# Substitutions in an antibody Fv directed at the UPF0145 protein SAMN05878443_0953

The target is the UPF0145 protein SAMN05878443_0953 from *Carnobacterium*.

Target sequence: MIVTTTESIENFGISSYEGIVFGEVISGINLVKDNDAGLLNKIDERYQKYENILSDSRGVVLEEMKLKAAELGADAIVGVKMDYETLGSDNGMIIVTCSGTAVKVKTFM

Starting Fv, numbered sequentially along the heavy (H:) and light (L:) chains: VH: EVQLVESGGGLVKPGGSLKLSCTASGFTFDEYDMSWVRQTPEKRLEWVAFINDDGSNKYYPDTVKGRFTISRDNAENTLYLQMSSLKSEDTAIYYCARHESPFLKYWGLGTTLTVSS VL: DIQMTQSPSSLSASLGGRVTITCKASQDVIEALAWYQHKPGKGPRLLIHYADTLLPGIPSRFSGSGSGRDYSFSISNLEPEDVATYYCLQVYKGLSFGAGTKLELK

This is the structural model for those sequences.
């Protein structure tokens, strides 16, 4: 499955538009606070955990979106956009979403 | 059953010309883009020509541009390759192939061109 | 023009074994890449398209992976019928084949 953030694919033509596809995931994160001064040495571990959650979440939403596009018979997804939001009154959750347009493509178009 | 049958190969002297044909059956020929691909004696595969479904767009690699012309007759379900100014490097088995765009899925068995003094 | 560097040029392996073939593109081909099996006297057989997607009827012991410029093709549980030459093909910008890999059984 070809996936791109651009609205077109250089050297390919879009032969048909199969529909809009999405992926989303909500994950808990522990960025609210630590009041314990002894946790300063753990700040790097907390950032690494947060980065791992973001990386994993991007993978999950991209795979979900590709599966939906494949169900539509598409060859590619164009105009892919990723969005990130914190949720909850304490920002204890993150939602990662992606959207794109599922298309069929032809060479030399 | 999709079938592609190439013909017209043979022995030609350098500088000569030859026209290959490919007869298609088992599918609606005018709905599909087509290519010619050759296999050299060194077993390399080389794309040599592309034509779209109605014949309005044609593409060639630089190695054959100006010497080879792809064409199609959709009424006769036939693809052609007109080759001129032939060189020894053009010696190969020539395959007719149908695009399942963007890729090549169905191929013929090939026809052999030998360019030799 | 996109060049495909296929490695190795030949392989020898045992029945039931596993082999891996690689193709490196001179520029990003955005997974517009296929793998073919070619036996003498026949046209090439399309095994995998879009880098990792098996065609209907192709055994699951064939696999593909990769992105960008770097692609891999593997055959597990080798069978006698797998003796062939294998080619990658990029279709992103023109059509360019790798040089081929001849697979033999020990």

Every structure and outcome described here reflects a computed view of the interface rather than a laboratory measurement.

## Step 1: L:A32V

The L:A32V variant is predicted to bind far worse than the starting design, which remains the incumbent, the best design so far. L:Ala32, in CDR-L1, rests against the target's Phe12 (target residues carry no prefix). With valine, the complex cannot be modelled reliably, perhaps because a branched side chain does not fit beside the ring.

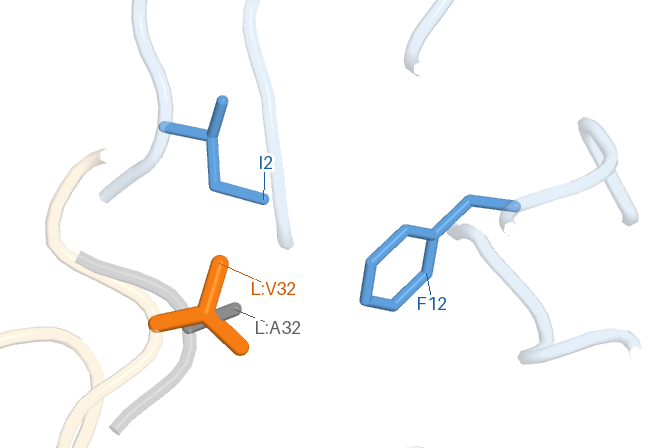
L:A32V near target Ile2 and Phe12, with the old side chain in gray, the new one in orange and target residues in blue. Dashes in these pictures mark polar contacts in a single prediction; the text counts only contacts that most of the models share.

## Step 2: H:Y59V/H:P102H/L:Y92T

Predicted binding after H:Y59V/H:P102H/L:Y92T falls sharply, and the incumbent stays. H:Tyr59 in CDR-H2 originally meets Phe108, H:Pro102 in CDR-H3 meets Phe12, and L:Tyr92 in CDR-L3 lies against Ile9 and Glu10. Three contact sites change at once and no dependable arrangement emerges, so the loss cannot be assigned to any one substitution.

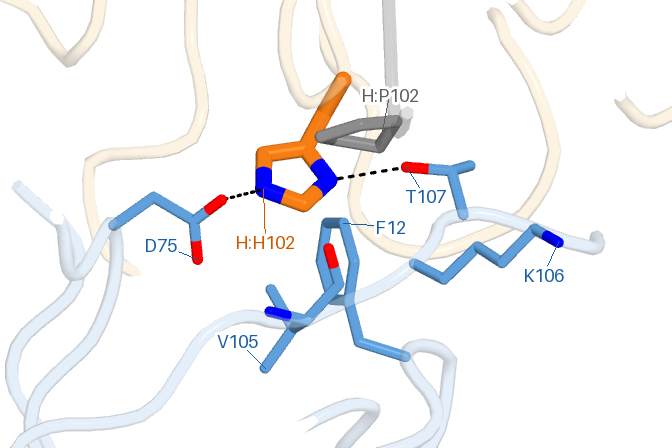
H:P102H with target Phe12, Asp75, Val105, Lys106 and Thr107.

## Step 3: L:Y50Q

The L:Y50Q mutant should, by prediction, bind less avidly than the incumbent and is set aside. L:Tyr50, in CDR-L2, lies against Ile2 and Asp75, whereas the glutamine variant's placement is uncertain. A flexible, polar side chain may be a poor partner for the nonpolar Ile2.

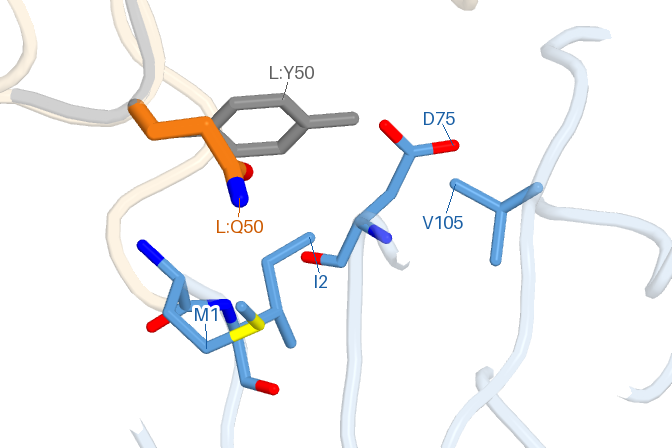
L:Y50Q laid onto the earlier design's pose, with target Met1, Ile2, Asp75 and Val105.

## Step 4: L:Y92N

The L:Y92N variant is expected to bind on a par with the incumbent, which is retained. Asparagine gives up the tyrosine's contacts with Ile9 and Glu10, but a backbone hydrogen bond links it to Asn11, and neighbouring L:Val91 now touches Phe12. These changes plausibly offset one another.

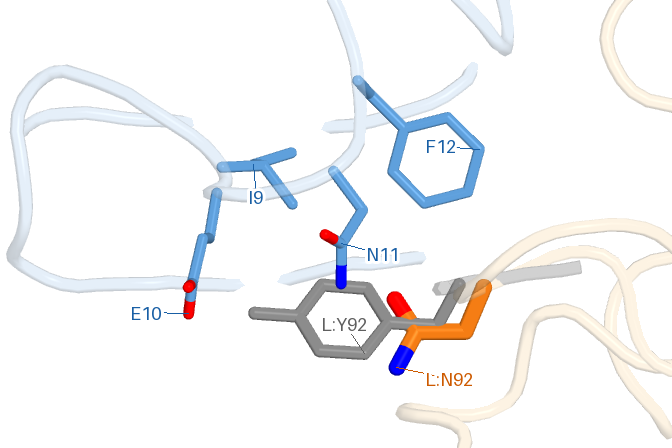
L:Y92N beside target Ile9, Glu10, Asn11 and Phe12.

## Step 5: H:S101K

If we introduce H:S101K, we see far looser predicted binding, and the substitution is discarded. H:Ser101, in CDR-H3, sits against Lys106 and hydrogen-bonds to the backbone of Thr107. The lysine variant yields no trustworthy complex. A long, positive side chain could both crowd the site and repel Lys106.

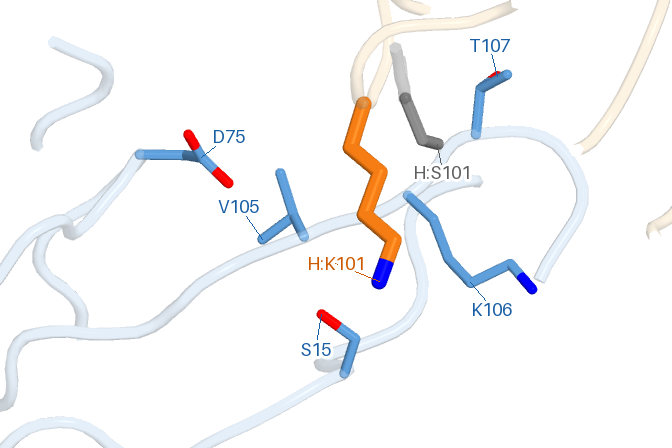
H:S101K among target Ser15, Asp75, Val105, Lys106 and Thr107.

## Step 6: H:S101R/L:I30V/L:Y50D

The H:S101R/L:I30V/L:Y50D variant is computed to bind worse and is dropped. It replaces the serine beside Lys106 and two residues touching Ile2, L:Ile30 in CDR-L1 and L:Tyr50, and its orientation on the target is unresolved. Arginine might clash with Lys106, and aspartate might repel Asp75, but their effects cannot be separated from each other or from that of the shorter valine.

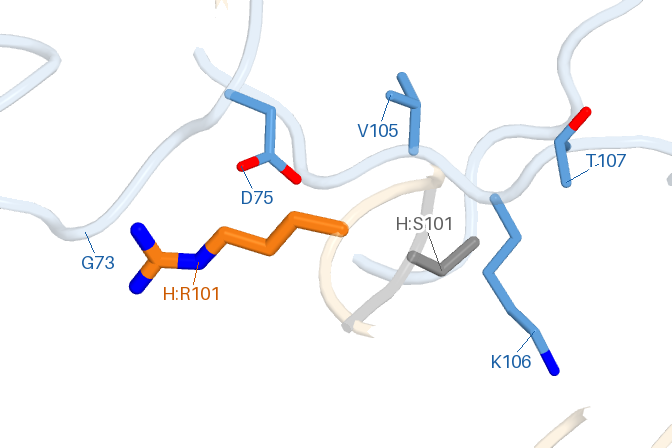
H:S101R laid onto the earlier design's pose, with target Gly73, Asp75, Val105, Lys106 and Thr107.

## Step 7: H:Y59E

Predicted binding after H:Y59E improves, and this variant becomes the incumbent. Glutamate keeps the tyrosine's contact with Phe108, presumably through its methylene groups. Elsewhere in CDR-H2, H:Asp53 gains a salt bridge with Lys106 and H:Asn57 a hydrogen bond to the Phe108 backbone. Removing the bulky ring may let the loop settle into a better position.

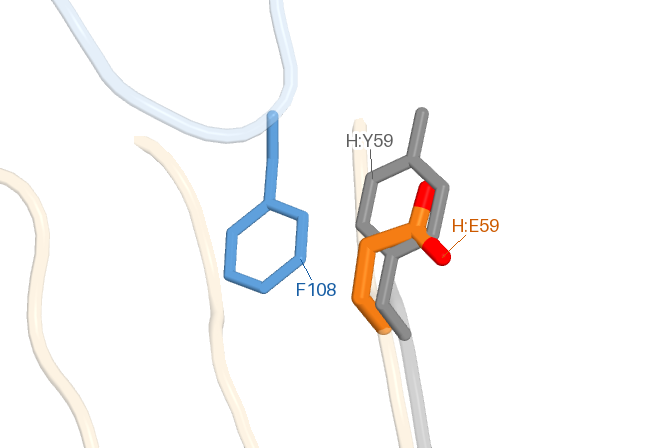
H:Y59E next to target Phe108.

## Step 8: H:P102I

The H:P102I mutant is expected to bind more avidly than the incumbent and replaces it. Proline touches Phe12 and Thr107 at this stage, and isoleucine extends that reach to Val105 and Lys106. H:Ser101 gains a hydrogen bond to Asp75 while losing its packing against Lys106, and L:Tyr92 leaves Glu10. The larger aliphatic side chain probably fills this partly nonpolar site more completely.

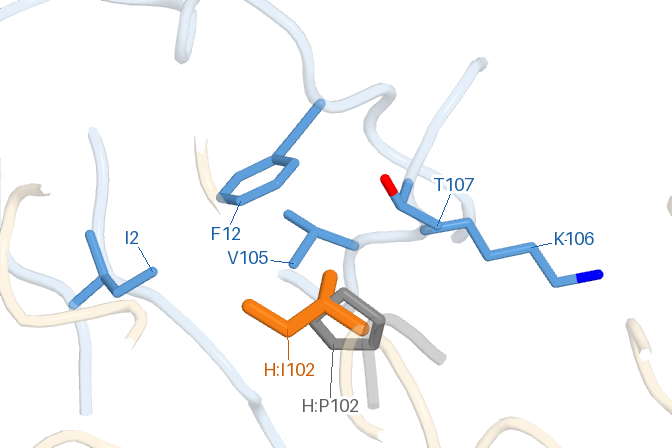
H:P102I with target Ile2, Phe12, Val105, Lys106 and Thr107.

## Step 9: L:T53S

The L:T53S variant is predicted to match the incumbent and is not adopted. Neither threonine nor serine at this CDR-L2 position maintains contact with the target, which likely explains why losing a methyl group matters little.

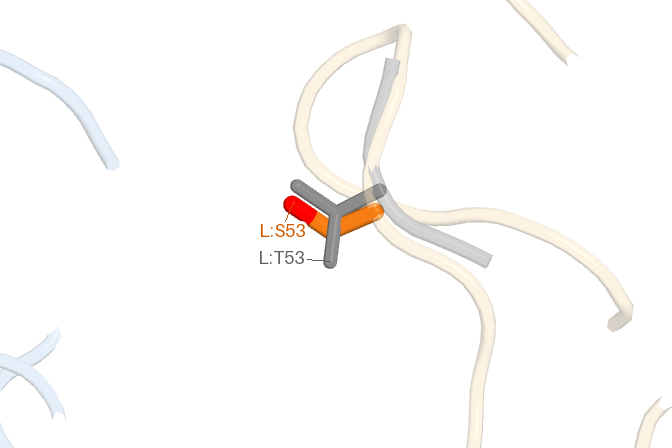
L:T53S, with no target residue close enough to be drawn.

## Step 10: H:D33H

If we introduce H:D33H, modelled binding loosens, so the aspartate is kept. H:Asp33, in CDR-H1, forms a salt bridge with Lys106, whereas histidine hydrogen-bonds to the Thr107 backbone. The bridge from H:Asp53 also disappears. Framework residue H:Trp47 and H:Glu59 move from Phe108 to Met109, which H:Phe50 now touches too. The acid thus appears to help hold the target's C-terminal segment in register.

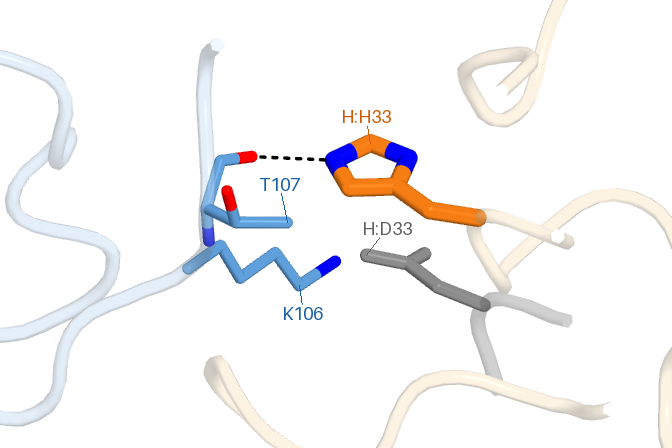
H:D33H beside target Lys106 and Thr107.

## Step 11: L:K93S

The L:K93S variant brings neither gain nor loss in predicted binding, and the incumbent stands. L:Lys93, in CDR-L3, leans on Asn11, which the shorter serine only grazes. That contact seems to contribute little.

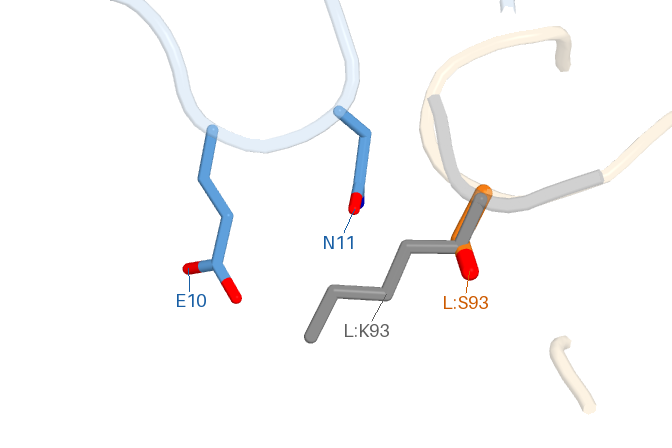
L:K93S near target Glu10 and Asn11.

## Step 12: H:I102D

Computed binding after H:I102D is greatly reduced, and isoleucine stays. Aspartate still meets Lys106 and Thr107 and hydrogen-bonds to the latter's backbone, but loses Phe12 and Val105. Contacts also break between H:Trp47 and Phe108, H:Phe50 and Thr107, and H:Asp53 and Lys106.

The light chain gains some ground, with L:Ile30 reaching Phe12 and both L:Tyr50 and L:Asp52 hydrogen-bonding to the Met1 backbone, but this does not compensate. Despite the nearby lysine, position 102 appears to need nonpolar surface more than negative charge.

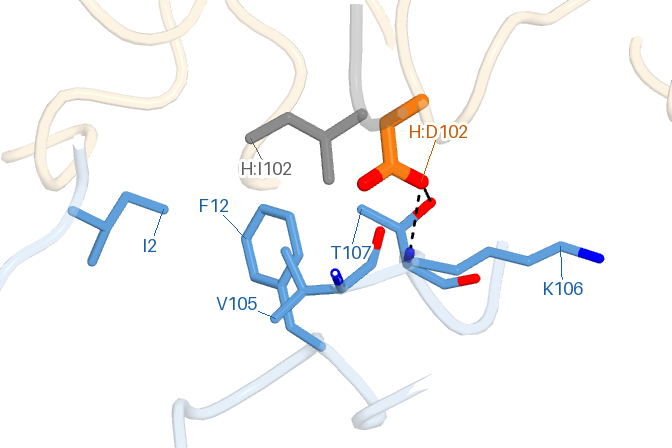
H:I102D with target Ile2, Phe12, Val105, Lys106 and Thr107.

## Step 13: L:L95F

The L:L95F mutant is predicted to bind much as the incumbent does and is not carried forward. Leucine and phenylalanine at this CDR-L3 position both pack against Phe108, suggesting that either hydrophobic side chain suffices and a ring adds little.

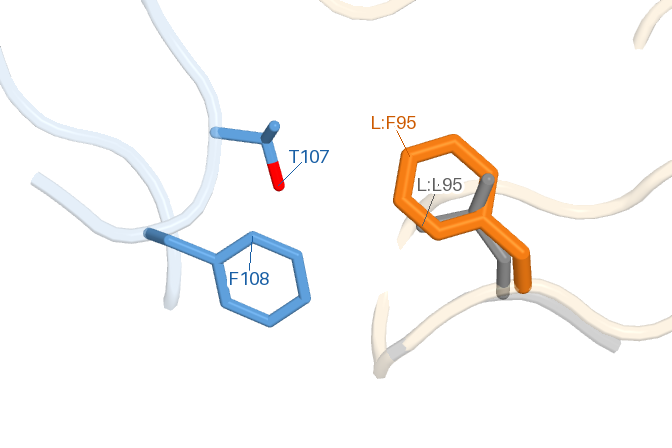
L:L95F near target Thr107 and Phe108.

## Step 14: H:D33S/H:F50P/L:I30V

The H:D33S/H:F50P/L:I30V variant is expected to show weaker binding than the incumbent and is rejected. Serine loses the salt bridge to Lys106, proline loses the contacts that H:Phe50 in CDR-H2 makes with Thr107 and Phe108, and valine only brushes Ile2. Each smaller side chain gives up some contact, but their shares of the loss are unknown.

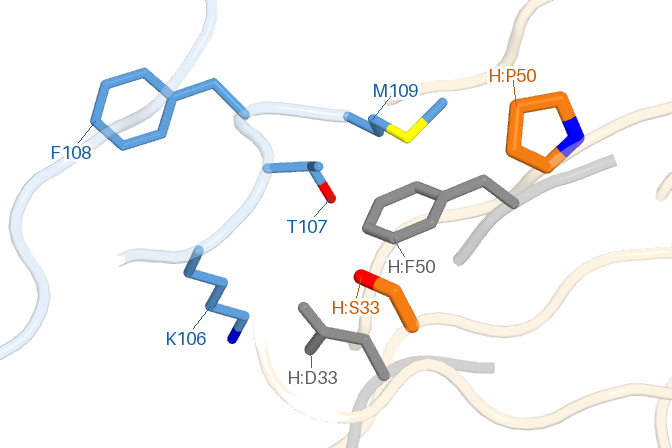
H:F50P and H:D33S with target Lys106, Thr107, Phe108 and Met109.

## Step 15: H:N57D/L:Y50T/L:D52G

If we introduce H:N57D/L:Y50T/L:D52G, predicted binding tightens, and all three substitutions pass into the new incumbent. L:Tyr50 by now packs against Met1 and Ile2. Threonine keeps both contacts, adds Asp75, and makes two hydrogen bonds to the Met1 backbone, one from its own main chain. L:Glu31, in CDR-L1, also gains a salt bridge with Lys66 on a target helix.

L:Gly52 skims Met1, where aspartate had no lasting contact, while H:Asp57 loses the asparagine's hydrogen bond to Phe108. Smaller CDR-L2 side chains may let the target's N-terminus approach more closely, though this step alone cannot apportion the credit.

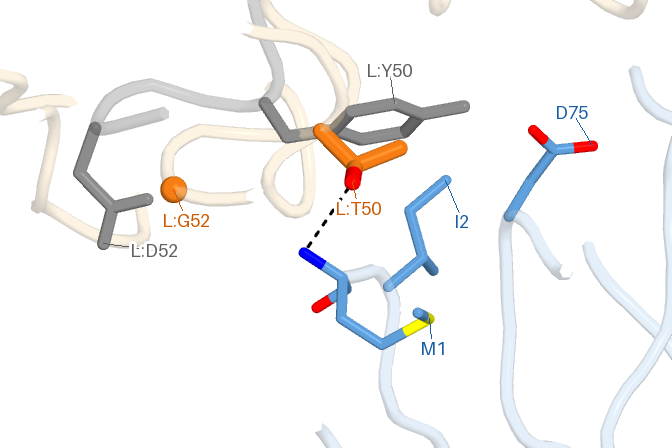
L:Y50T and L:D52G with target Met1, Ile2 and Asp75.

## Step 16: L:T50Y

The L:T50Y variant is modelled as binding worse, so threonine is retained. The restored tyrosine still meets Met1 and Ile2, but lacks the two hydrogen bonds and the Asp75 contact. The salt bridge from L:Glu31 to Lys66 is lost as well, although L:Tyr92 regains Glu10. This reversion isolates position 50 and shows that threonine contributes in this background, probably by combining compact packing with access to the target's backbone.

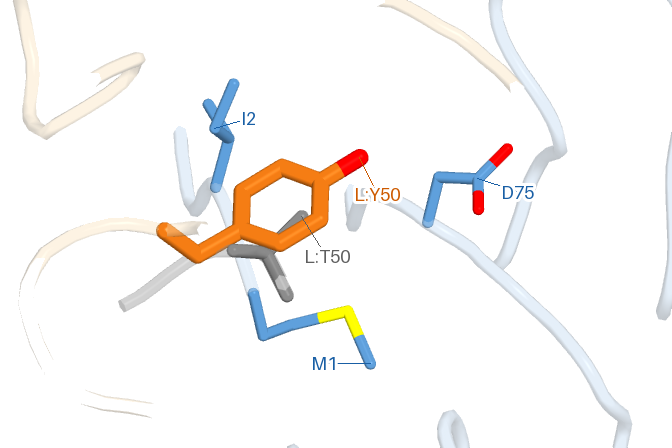
L:T50Y beside target Met1, Ile2 and Asp75.

## The final design

The best design overall is that of step 15, carrying H:N57D/H:Y59E/H:P102I/L:Y50T/L:D52G. It is predicted to bind far better than the starting Fv, and its interface is modelled with confidence.

Final sequence: VH: EVQLVESGGGLVKPGGSLKLSCTASGFTFDEYDMSWVRQTPEKRLEWVAFINDDGSDKEYPDTVKGRFTISRDNAENTLYLQMSSLKSEDTAIYYCARHESIFLKYWGLGTTLTVSS VL: DIQMTQSPSSLSASLGGRVTITCKASQDVIEALAWYQHKPGKGPRLLIHTAGTLLPGIPSRFSGSGSGRDYSFSISNLEPEDVATYYCLQVYKGLSFGAGTKLELK

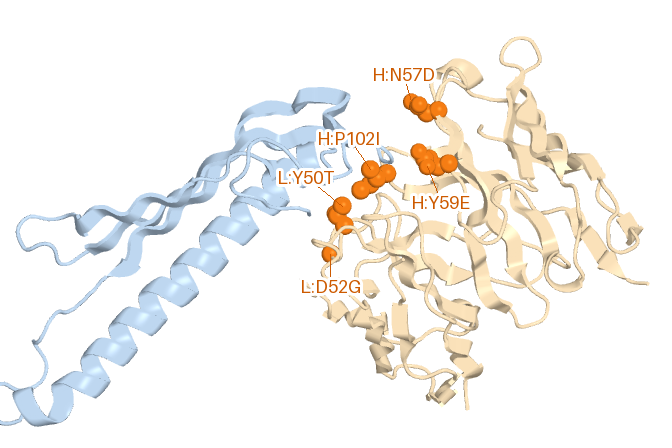
The whole final complex, with the target in pale blue, the binder in pale orange and the side chains that differ from the start as orange spheres.

## What the target asks of a binder

The predictions favor an interface built around the target's Phe12, its C-terminal stretch from Val105 to Phe108, and its N-terminus. Phe12 and Val105 are best served by an aliphatic side chain, isoleucine at H:102, with a small alanine at L:32 beside Phe12. Lys106 is paired with two acids, H:Asp33 and H:Asp53. Next to it, the small H:Ser101 hydrogen-bonds to Asp75 and the Val105 backbone in the final model.

Phe108 is surrounded by H:Trp47, H:Phe50, H:Glu59 and L:Leu95, with glutamate preferred to tyrosine at H:59 and phenylalanine tolerated at L:95. At Met1 and Ile2, the models favor a compact threonine at L:50, tested alongside glycine at L:52, which accompanies the salt bridge from L:Glu31 to Lys66. The single substitutions tried at L:53, L:92 and L:93 make little difference.

The predictions argue against valine at L:32, glutamine at L:50, a long positive side chain at H:101, aspartate at H:102, and giving up the acid at H:33.